# A nanobody against an Alkalibacillus DUF1659 protein

The target was a DUF1659 domain-containing protein from Alkalibacillus, possibly a single domain of it. Its site combined a helical face with a neighbouring strand and loop.

Target sequence: MAQKIDSQLQLIYQTGVDGEGNSVFKTQRYNNVKPEATNDQVMTVAQALSNLCDHALSEAVRQDDTLLVGDQN

Starting nanobody (VHH): QVQLQESGGGLVQAGGSLRLSCAASGNIDSILFMGWYRQAPGKEREFVAGIADDKTGYADSVKGRFTISRDNAKNTVYLQMNSLKPEDTAVYYCAAIDYRTLLIYWGQGTQVTVSS

The predicted pose of the binder on its target:
């Protein structure tokens, strides 16, 4: 059965606008987040970390790795 | 498990200074963020200052007056609070964030009272 086995937290900041008027973004990634972390915990951490960045936080994204085949170990 | 031990609060006259300390112990290898929040009576808890790696951040209301620093050898963060105002009166909480579990650990809080 499917089982979430790892998560990555991505904080996406808008860092500026290019010469054509398009928004420019930078992504800060945090690997090895435990899969049982809740979305509320992710949001709280994202907000805390965004207080340390000069750029506005555009998005916080949770990317999960899910095991589709295998025994629960 | 992470334990946070706060110290340094108290009563001070406006214009005075205090230095808060927060020592972290336990399983601290994954602690990314340490910082200070405060809660005045009848208000929401608000961010004051934080540090992660070599980045620091401050609430607008304390910029230029408060300085956060970290002693990695002691796993301790400090909040130097200068030019204190009555509106700085609050319970100050140390917070630490484990980046792997995304758990937030809070200290017990230390009272800072600034009299006019």

Numbering runs sequentially along each chain and follows no antibody scheme. All structures and binding effects here were computed, so experiments might show something different.

At the start, binder Leu32 and Phe33 in CDR1 together covered target Tyr30, Ala48, Leu49 and Leu52, and framework Phe47 met target Asn51. In CDR3, Ile97 lay against target Val45 and Ile104 against target Thr44, while Leu102 sat in a pocket between the target's loop and helix. Binder Arg100 made a backbone hydrogen bond with target Lys34, against which binder Thr101 also rested.

Each design was made by swapping binder residues in the parent, the best design up to that point, and was compared with it.

## CDR2 and CDR3 along the target helix

Swapping Ile51 to Gly in CDR2 and Leu103 to Lys in CDR3 was predicted to be neutral. Position 51 only grazed target Leu52 with or without its side chain, and the lysine gave up a faint contact with target Gln41. Neither original residue appeared to contribute much in this pose, and the parent was kept.

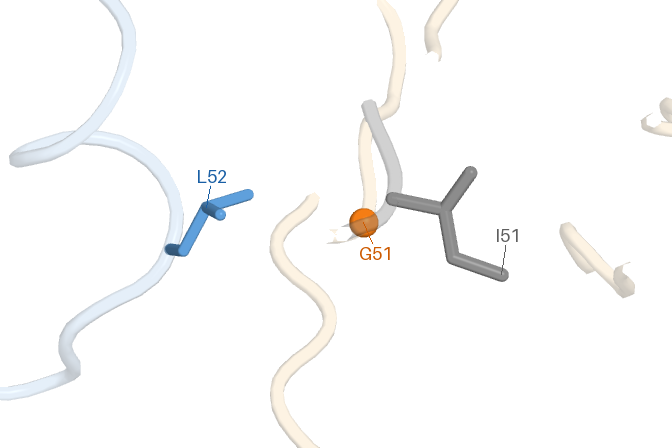
Ile51 to Gly near target Leu52, with the old side chain in gray, the new residue in orange and the target in blue. These views use one predicted model apiece and draw its polar contacts as dashes; a bond that most other predictions lack is treated as absent in the text.

With Thr56 to Val in CDR2, plus Ile97 to Lys and Tyr99 to Asp in CDR3, predicted affinity decreased. Ile97 had rested on target Val45, while Thr56 had skimmed target Leu52 and Tyr99 target Asn31 and Val33. The variant could not be placed reliably. Putting a charge against nonpolar Val45 was a plausible cost, though that swap was not tested alone.

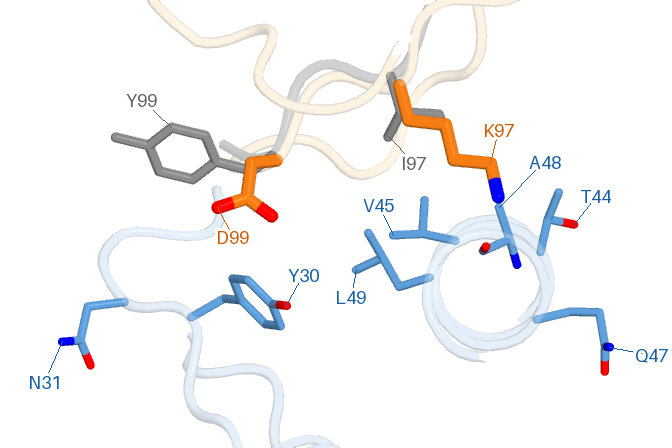
Ile97 to Lys and Tyr99 to Asp, overlaid on the parent's pose, near target Tyr30, Asn31, Val45 and Leu49.

Gly57 to Tyr, a single swap in CDR2, came out behind in the prediction. The glycine had been just within reach of target Asn51 and Leu52, and the tyrosine design had no dependable pose. There may have been too little room for a ring, or the loop may have needed glycine's backbone freedom.

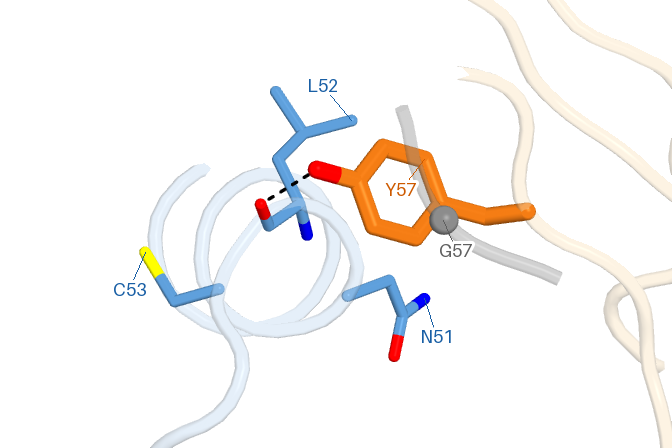
Gly57 to Tyr beside target Asn51, Leu52 and Cys53.

## CDR3 at the pocket and the target loop

Changing Leu102 to Met in CDR3 increased predicted affinity, and this design became the parent. Leucine had contacted target Val33, Ala37, Gln41, Val42 and Val45. Methionine kept them all and also reached target Leu9. Its longer, unbranched and flexible side chain probably extended farther into this largely hydrophobic pocket.

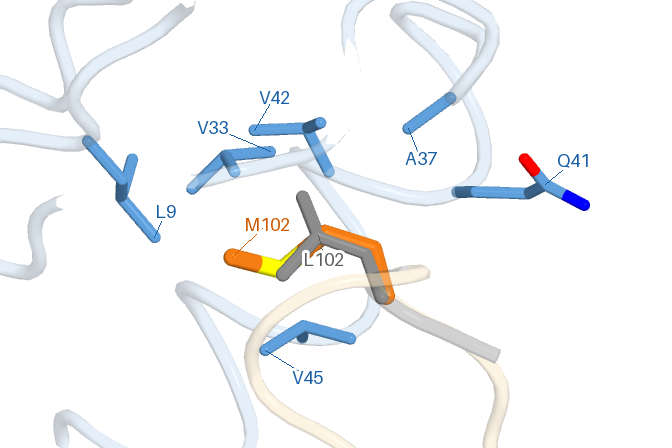
Leu102 to Met among target Leu9, Val33, Ala37, Gln41, Val42 and Val45.

Arg100 to Asp, also in CDR3, left the modelled interaction about as strong as before and was not carried forward. The aspartate only brushed target Asn32, and the backbone hydrogen bond to target Lys34 passed to binder Thr101. Binder Phe33 gained target Ala48, Ile97 gained target Leu49, and binder Lys55 no longer lay near the like charge of target Lys26. Met102, however, lost target Leu9 and Ala37, so gains and losses may have cancelled.

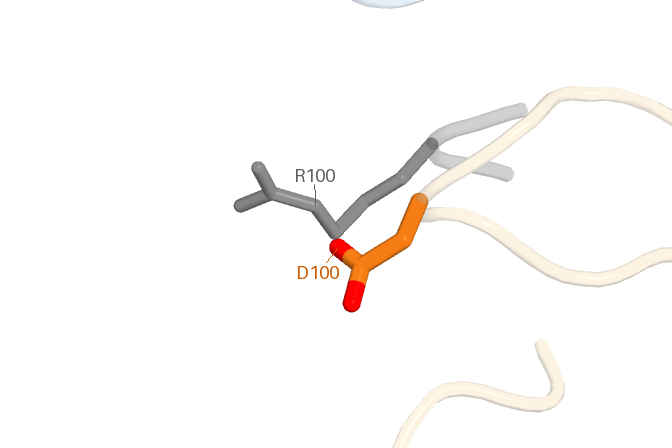
Arg100 to Asp, with the parent overlaid on the new pose and no target residue near enough to draw.

Pairing Phe33 to Tyr in CDR1 with Met102 to Asn was predicted to be strongly deleterious. Phe33 had lain against target Leu49 and Leu52, and Met102 had filled the pocket; afterwards no reliable complex emerged. Both swaps brought polar groups to nonpolar surfaces, where shedding water is costly, so either could have been responsible.

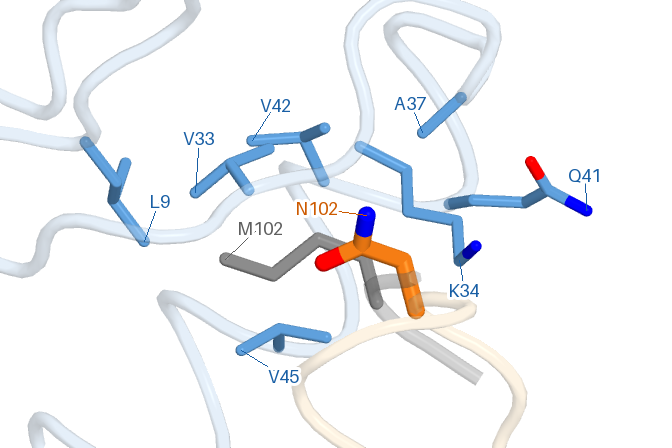
Met102 to Asn with target Leu9, Val33, Ala37 and Val45 around it.

## The CDR2 edge and the pocket

The design combining Gly57 to Ser, Tyr58 to Ser and Met102 to Ser came out far behind in the prediction. Its pose was uncertain. The CDR2 residues had made only glancing contacts around target Asn51, whereas Met102 had reached deep into the site. A small, polar serine probably could not fill that pocket, although the CDR2 swaps may also have disturbed their loop.

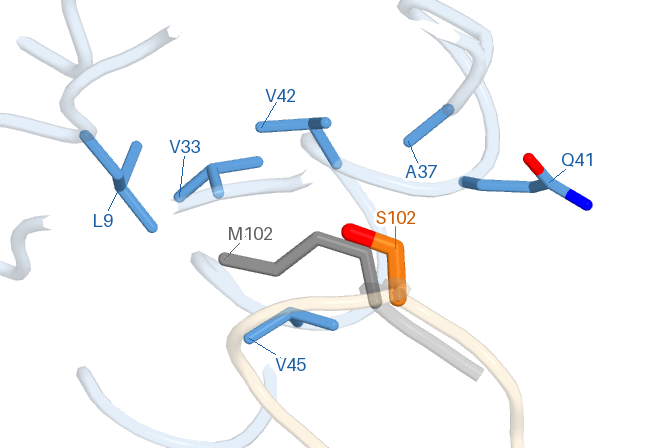
Met102 to Ser amid target Leu9, Val33, Ala37, Gln41, Val42 and Val45.

When Gly57 to Leu was joined by Tyr58 to Trp, the modelled interaction got much weaker. The original residues had only skirted the end of the target helix, at Asn51 and Leu52, and the bulkier pair yielded no trustworthy placement. Met102 was unchanged, so CDR2 swaps alone could do serious harm, perhaps by crowding this edge.

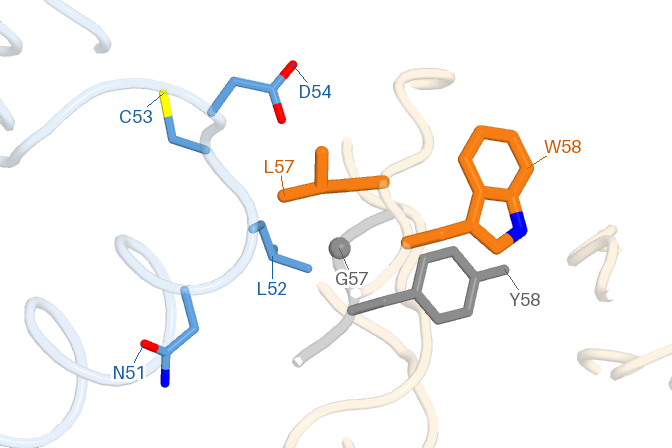
Gly57 to Leu and Tyr58 to Trp near target Asn51, Leu52, Cys53 and Asp54.

Gly50 to Ala in CDR2, with Met102 to Gln and Leu103 to Pro, had a strongly negative predicted effect. Gly50 had lightly touched target Leu52, as Leu103 had target Gln41, and the new complex was too uncertain to interpret. Glutamine is about as long as methionine but ends in a polar amide, and proline restricts the backbone. Either could have upset the fit at the pocket, and a cost from the alanine could not be excluded.

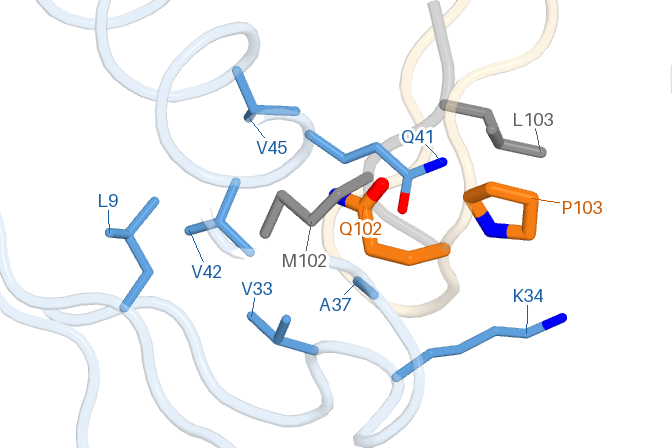
Met102 to Gln and Leu103 to Pro beside target Val33, Lys34, Gln41 and Val45.

## CDR1 and the flanks of CDR3

Leu32 to Pro in CDR1 and Ile104 to Met in CDR3 were together predicted to be beneficial, and both entered the parent. Proline gave up leucine's contacts with target Tyr30 and Leu49, but binder Tyr99 took them over, and Ile97 also reached Leu49. Position 104 moved from target Val45, its partner in the parent, to Ala48. Binder Lys55 was also no longer close to target Lys26. The benefit may have come from this wider rearrangement and could not be assigned to either swap.

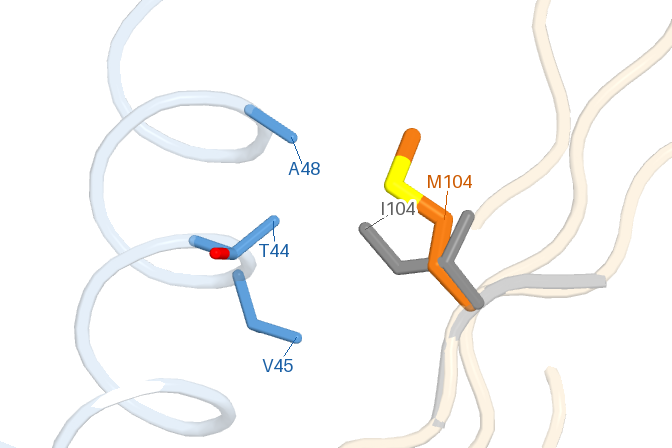
Ile104 to Met along target Thr44, Val45 and Ala48.

After the swaps Gly50 to Tyr, Arg100 to Leu and Leu103 to Arg, predicted affinity decreased sharply. Arg100 had supplied the backbone hydrogen bond to target Lys34, while the other positions had marginal contacts with target Leu52 and Gln41. Leucine can in principle make the same backbone bond, so crowding at position 50 was one suspect, but without a credible pose the cause stayed open.

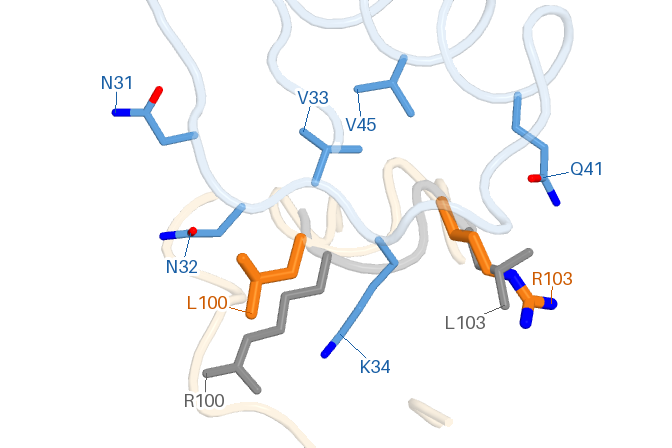
Arg100 to Leu and Leu103 to Arg near target Asn32, Lys34 and Gln41.

On its own, Thr101 to Asp in CDR3 made the modelled interaction weaker. Threonine had rested against target Lys34, whereas aspartate only grazed target Lys34, Ala37 and Gln41. Binder Leu103 gained firmer contact with Gln41, but neither that nor a negative charge near the lysine seemed to repay the lost packing.

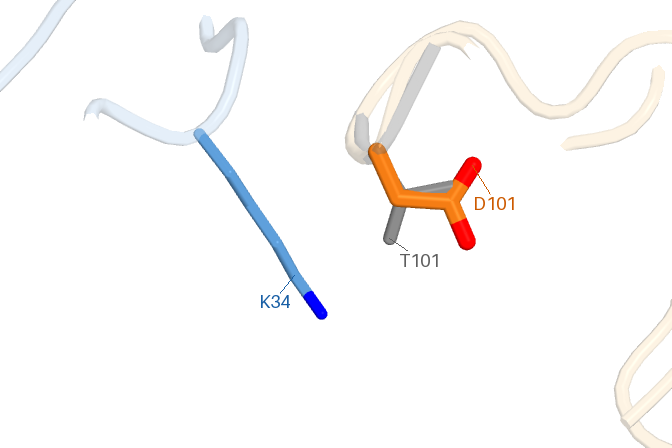
Thr101 to Asp beside target Lys34.

A design carrying Phe33 to Trp, Tyr99 to Ser and the same Thr101 to Asp came out ahead in the prediction and became the parent. Tryptophan kept phenylalanine's contacts with target Leu49 and Leu52, extended over Ala48 and hydrogen-bonded to the Ala48 backbone. Its indole ring offers an NH donor that phenylalanine lacks. Ser99 left target Tyr30 and Leu49 and only brushed target Asn31 and Asn32.

CDR3 also resettled. Asp101 took over the backbone bond to target Lys34 from Arg100, and Met102 gained target Tyr30 while losing Leu9 and Ala37. Leu103 settled against target Gln41, and Met104 against target Thr44. Tryptophan was an appealing explanation, but it was not isolated, and the effect of Asp101 may have depended on the accompanying swaps.

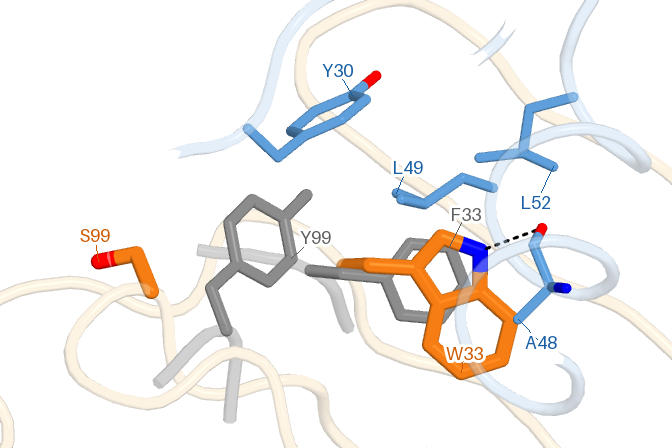
Phe33 to Trp and Tyr99 to Ser with target Tyr30, Ala48, Leu49 and Leu52.

## Around target Leu52 and Lys34

For Ala52 to Phe and Lys55 to Leu in CDR2, combined with Met102 to Leu, the predicted effect was strongly negative. Binder Phe52 made fuller contact with target Leu52 than alanine had, while position 55 stayed peripheral. Leu102 kept target Val33 and reached Leu9 and Val45 but lost Tyr30. Binder Trp33 also lost its hydrogen bond to target Ala48, possibly because the new phenyl ring displaced it.

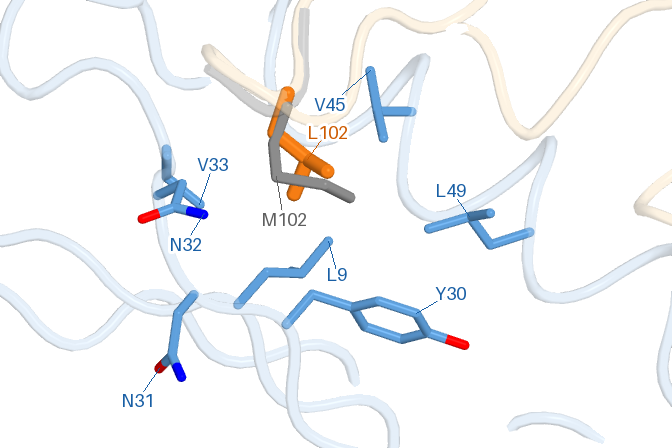
Met102 to Leu among target Leu9, Tyr30, Val33 and Val45.

Thr56 to Tyr with Asp101 to Ile decreased predicted affinity greatly. Position 56 still just reached target Leu52, and position 101 kept its backbone hydrogen bond to target Lys34. The contacts did not explain the loss.

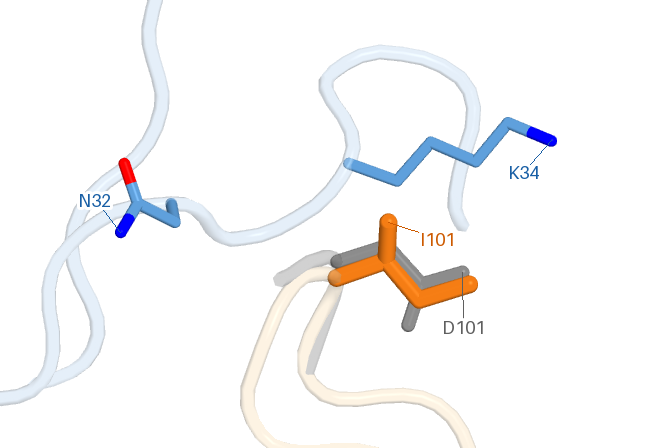
Asp101 to Ile near target Asn32 and Lys34.

The single swap Asp101 to Met was predicted to be strongly deleterious. The backbone bond survived, and methionine even added contact with target Lys34, so lost packing was not an evident cause. In this parent, aspartate may have suited the position through its polarity or its charge near the lysine, although it had not helped when introduced alone into the earlier parent.

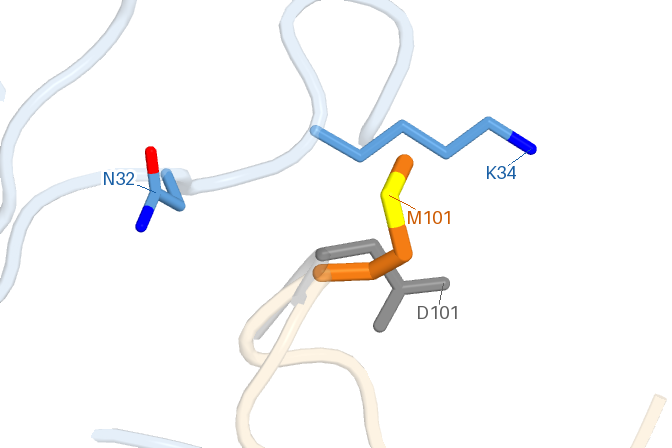
Asp101 to Met near target Asn32 and Lys34.

With Trp33 to Ile and Ala52 to Ile, the modelled interaction became far weaker. Binder Ile33 held only target Leu49, losing the hydrogen bond and the contacts with target Ala48 and Leu52. Binder Ile52 now met target Leu52 and Met104 met target Ala48, but these scattered contacts apparently could not replace the indole. Added bulk at binder position 52 may also have hurt.

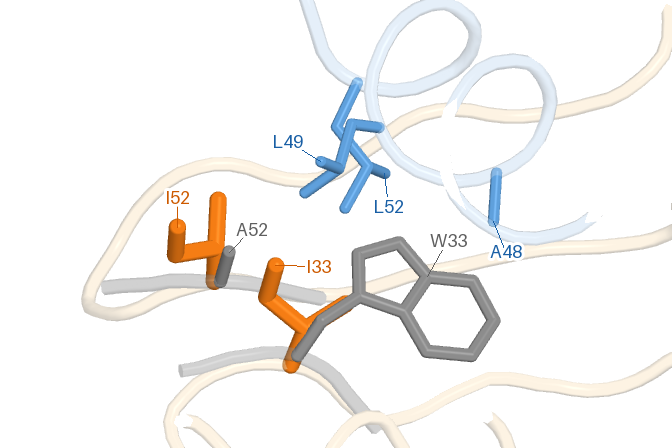
Trp33 to Ile and Ala52 to Ile against target Ala48, Leu49 and Leu52.

## The rim of the interface

Leu103 to Pro, this time alone, came out far behind in the prediction. Proline retained leucine's contacts with target Lys34 and Gln41 and added Ala37, which gave no reason for the decline. Its ring restricts backbone angles and removes the backbone NH, so it may have strained CDR3 next to Met102.

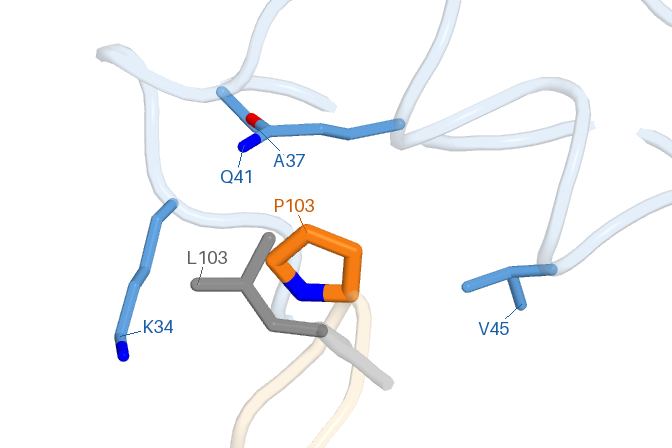
Leu103 to Pro beside target Lys34, Ala37, Gln41 and Val45.

Asp54 to Glu in CDR2 left predicted affinity essentially unchanged, and the parent was retained. Neither residue made a consistent contact with the target, and the swap preserved the charge.

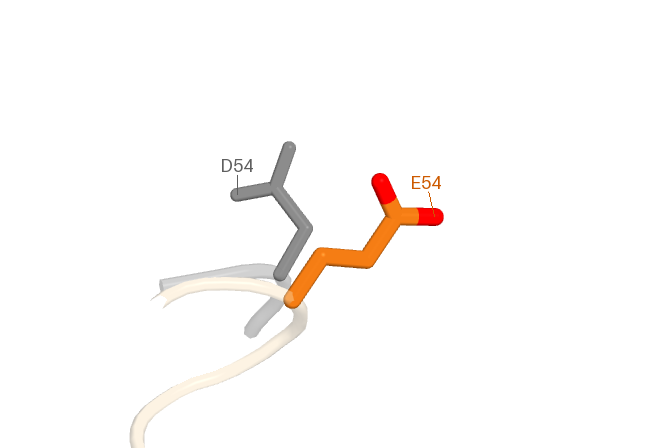
Binder Asp54 to Glu, with no target residue close enough to show.

## The whole interface

The best design was the one that introduced Trp33, Ser99 and Asp101, on top of the earlier Met102, Pro32 and Met104. It came out far ahead of the starting nanobody in the prediction, and its interface was modelled with moderate confidence.

Final sequence: QVQLQESGGGLVQAGGSLRLSCAASGNIDSIPWMGWYRQAPGKEREFVAGIADDKTGYADSVKGRFTISRDNAKNTVYLQMNSLKPEDTAVYYCAAIDSRDMLMYWGQGTQVTVSS

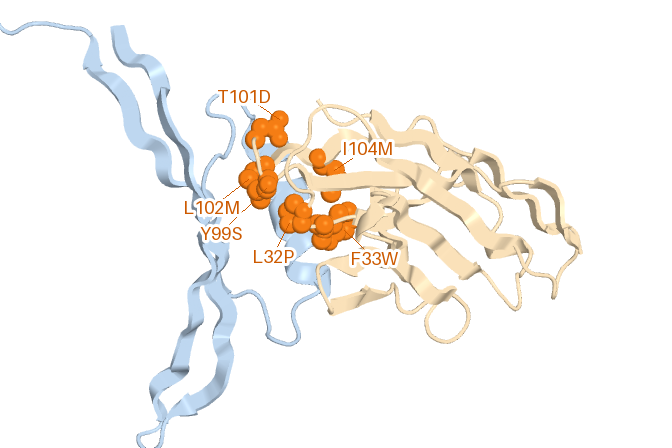
The final complex, with the target in pale blue, the binder in pale orange and side chains that differ from the start as orange spheres.

The predictions favored a mostly hydrophobic surface against the target helix. In the best design, a large aromatic residue with a hydrogen-bond donor, binder Trp33, covered target Ala48, Leu49 and Leu52. Nonpolar side chains supported it: Ile97 on target Val45 and Leu49, Phe47 on target Asn51, and Met104 on target Thr44.

Toward the target's strand and loop, they favored a flexible, nonpolar methionine at binder position 102, which ended against target Tyr30 and Val33. Every parent also had a CDR3 backbone hydrogen bond to target Lys34. In the final arrangement, aspartate was preferred to hydrophobic residues at binder position 101, and leucine to proline at 103.

The predictions disfavored replacing binder Gly57 with a large residue. Designs with polar residues at 102, a charge at 97, or larger side chains at binder positions 50 and 52 also fell behind, though always with other swaps present. Extra contacts alone did not ensure higher predicted affinity, and the favored binder kept its small CDR2 residues and left most of the interface to CDR1 and CDR3.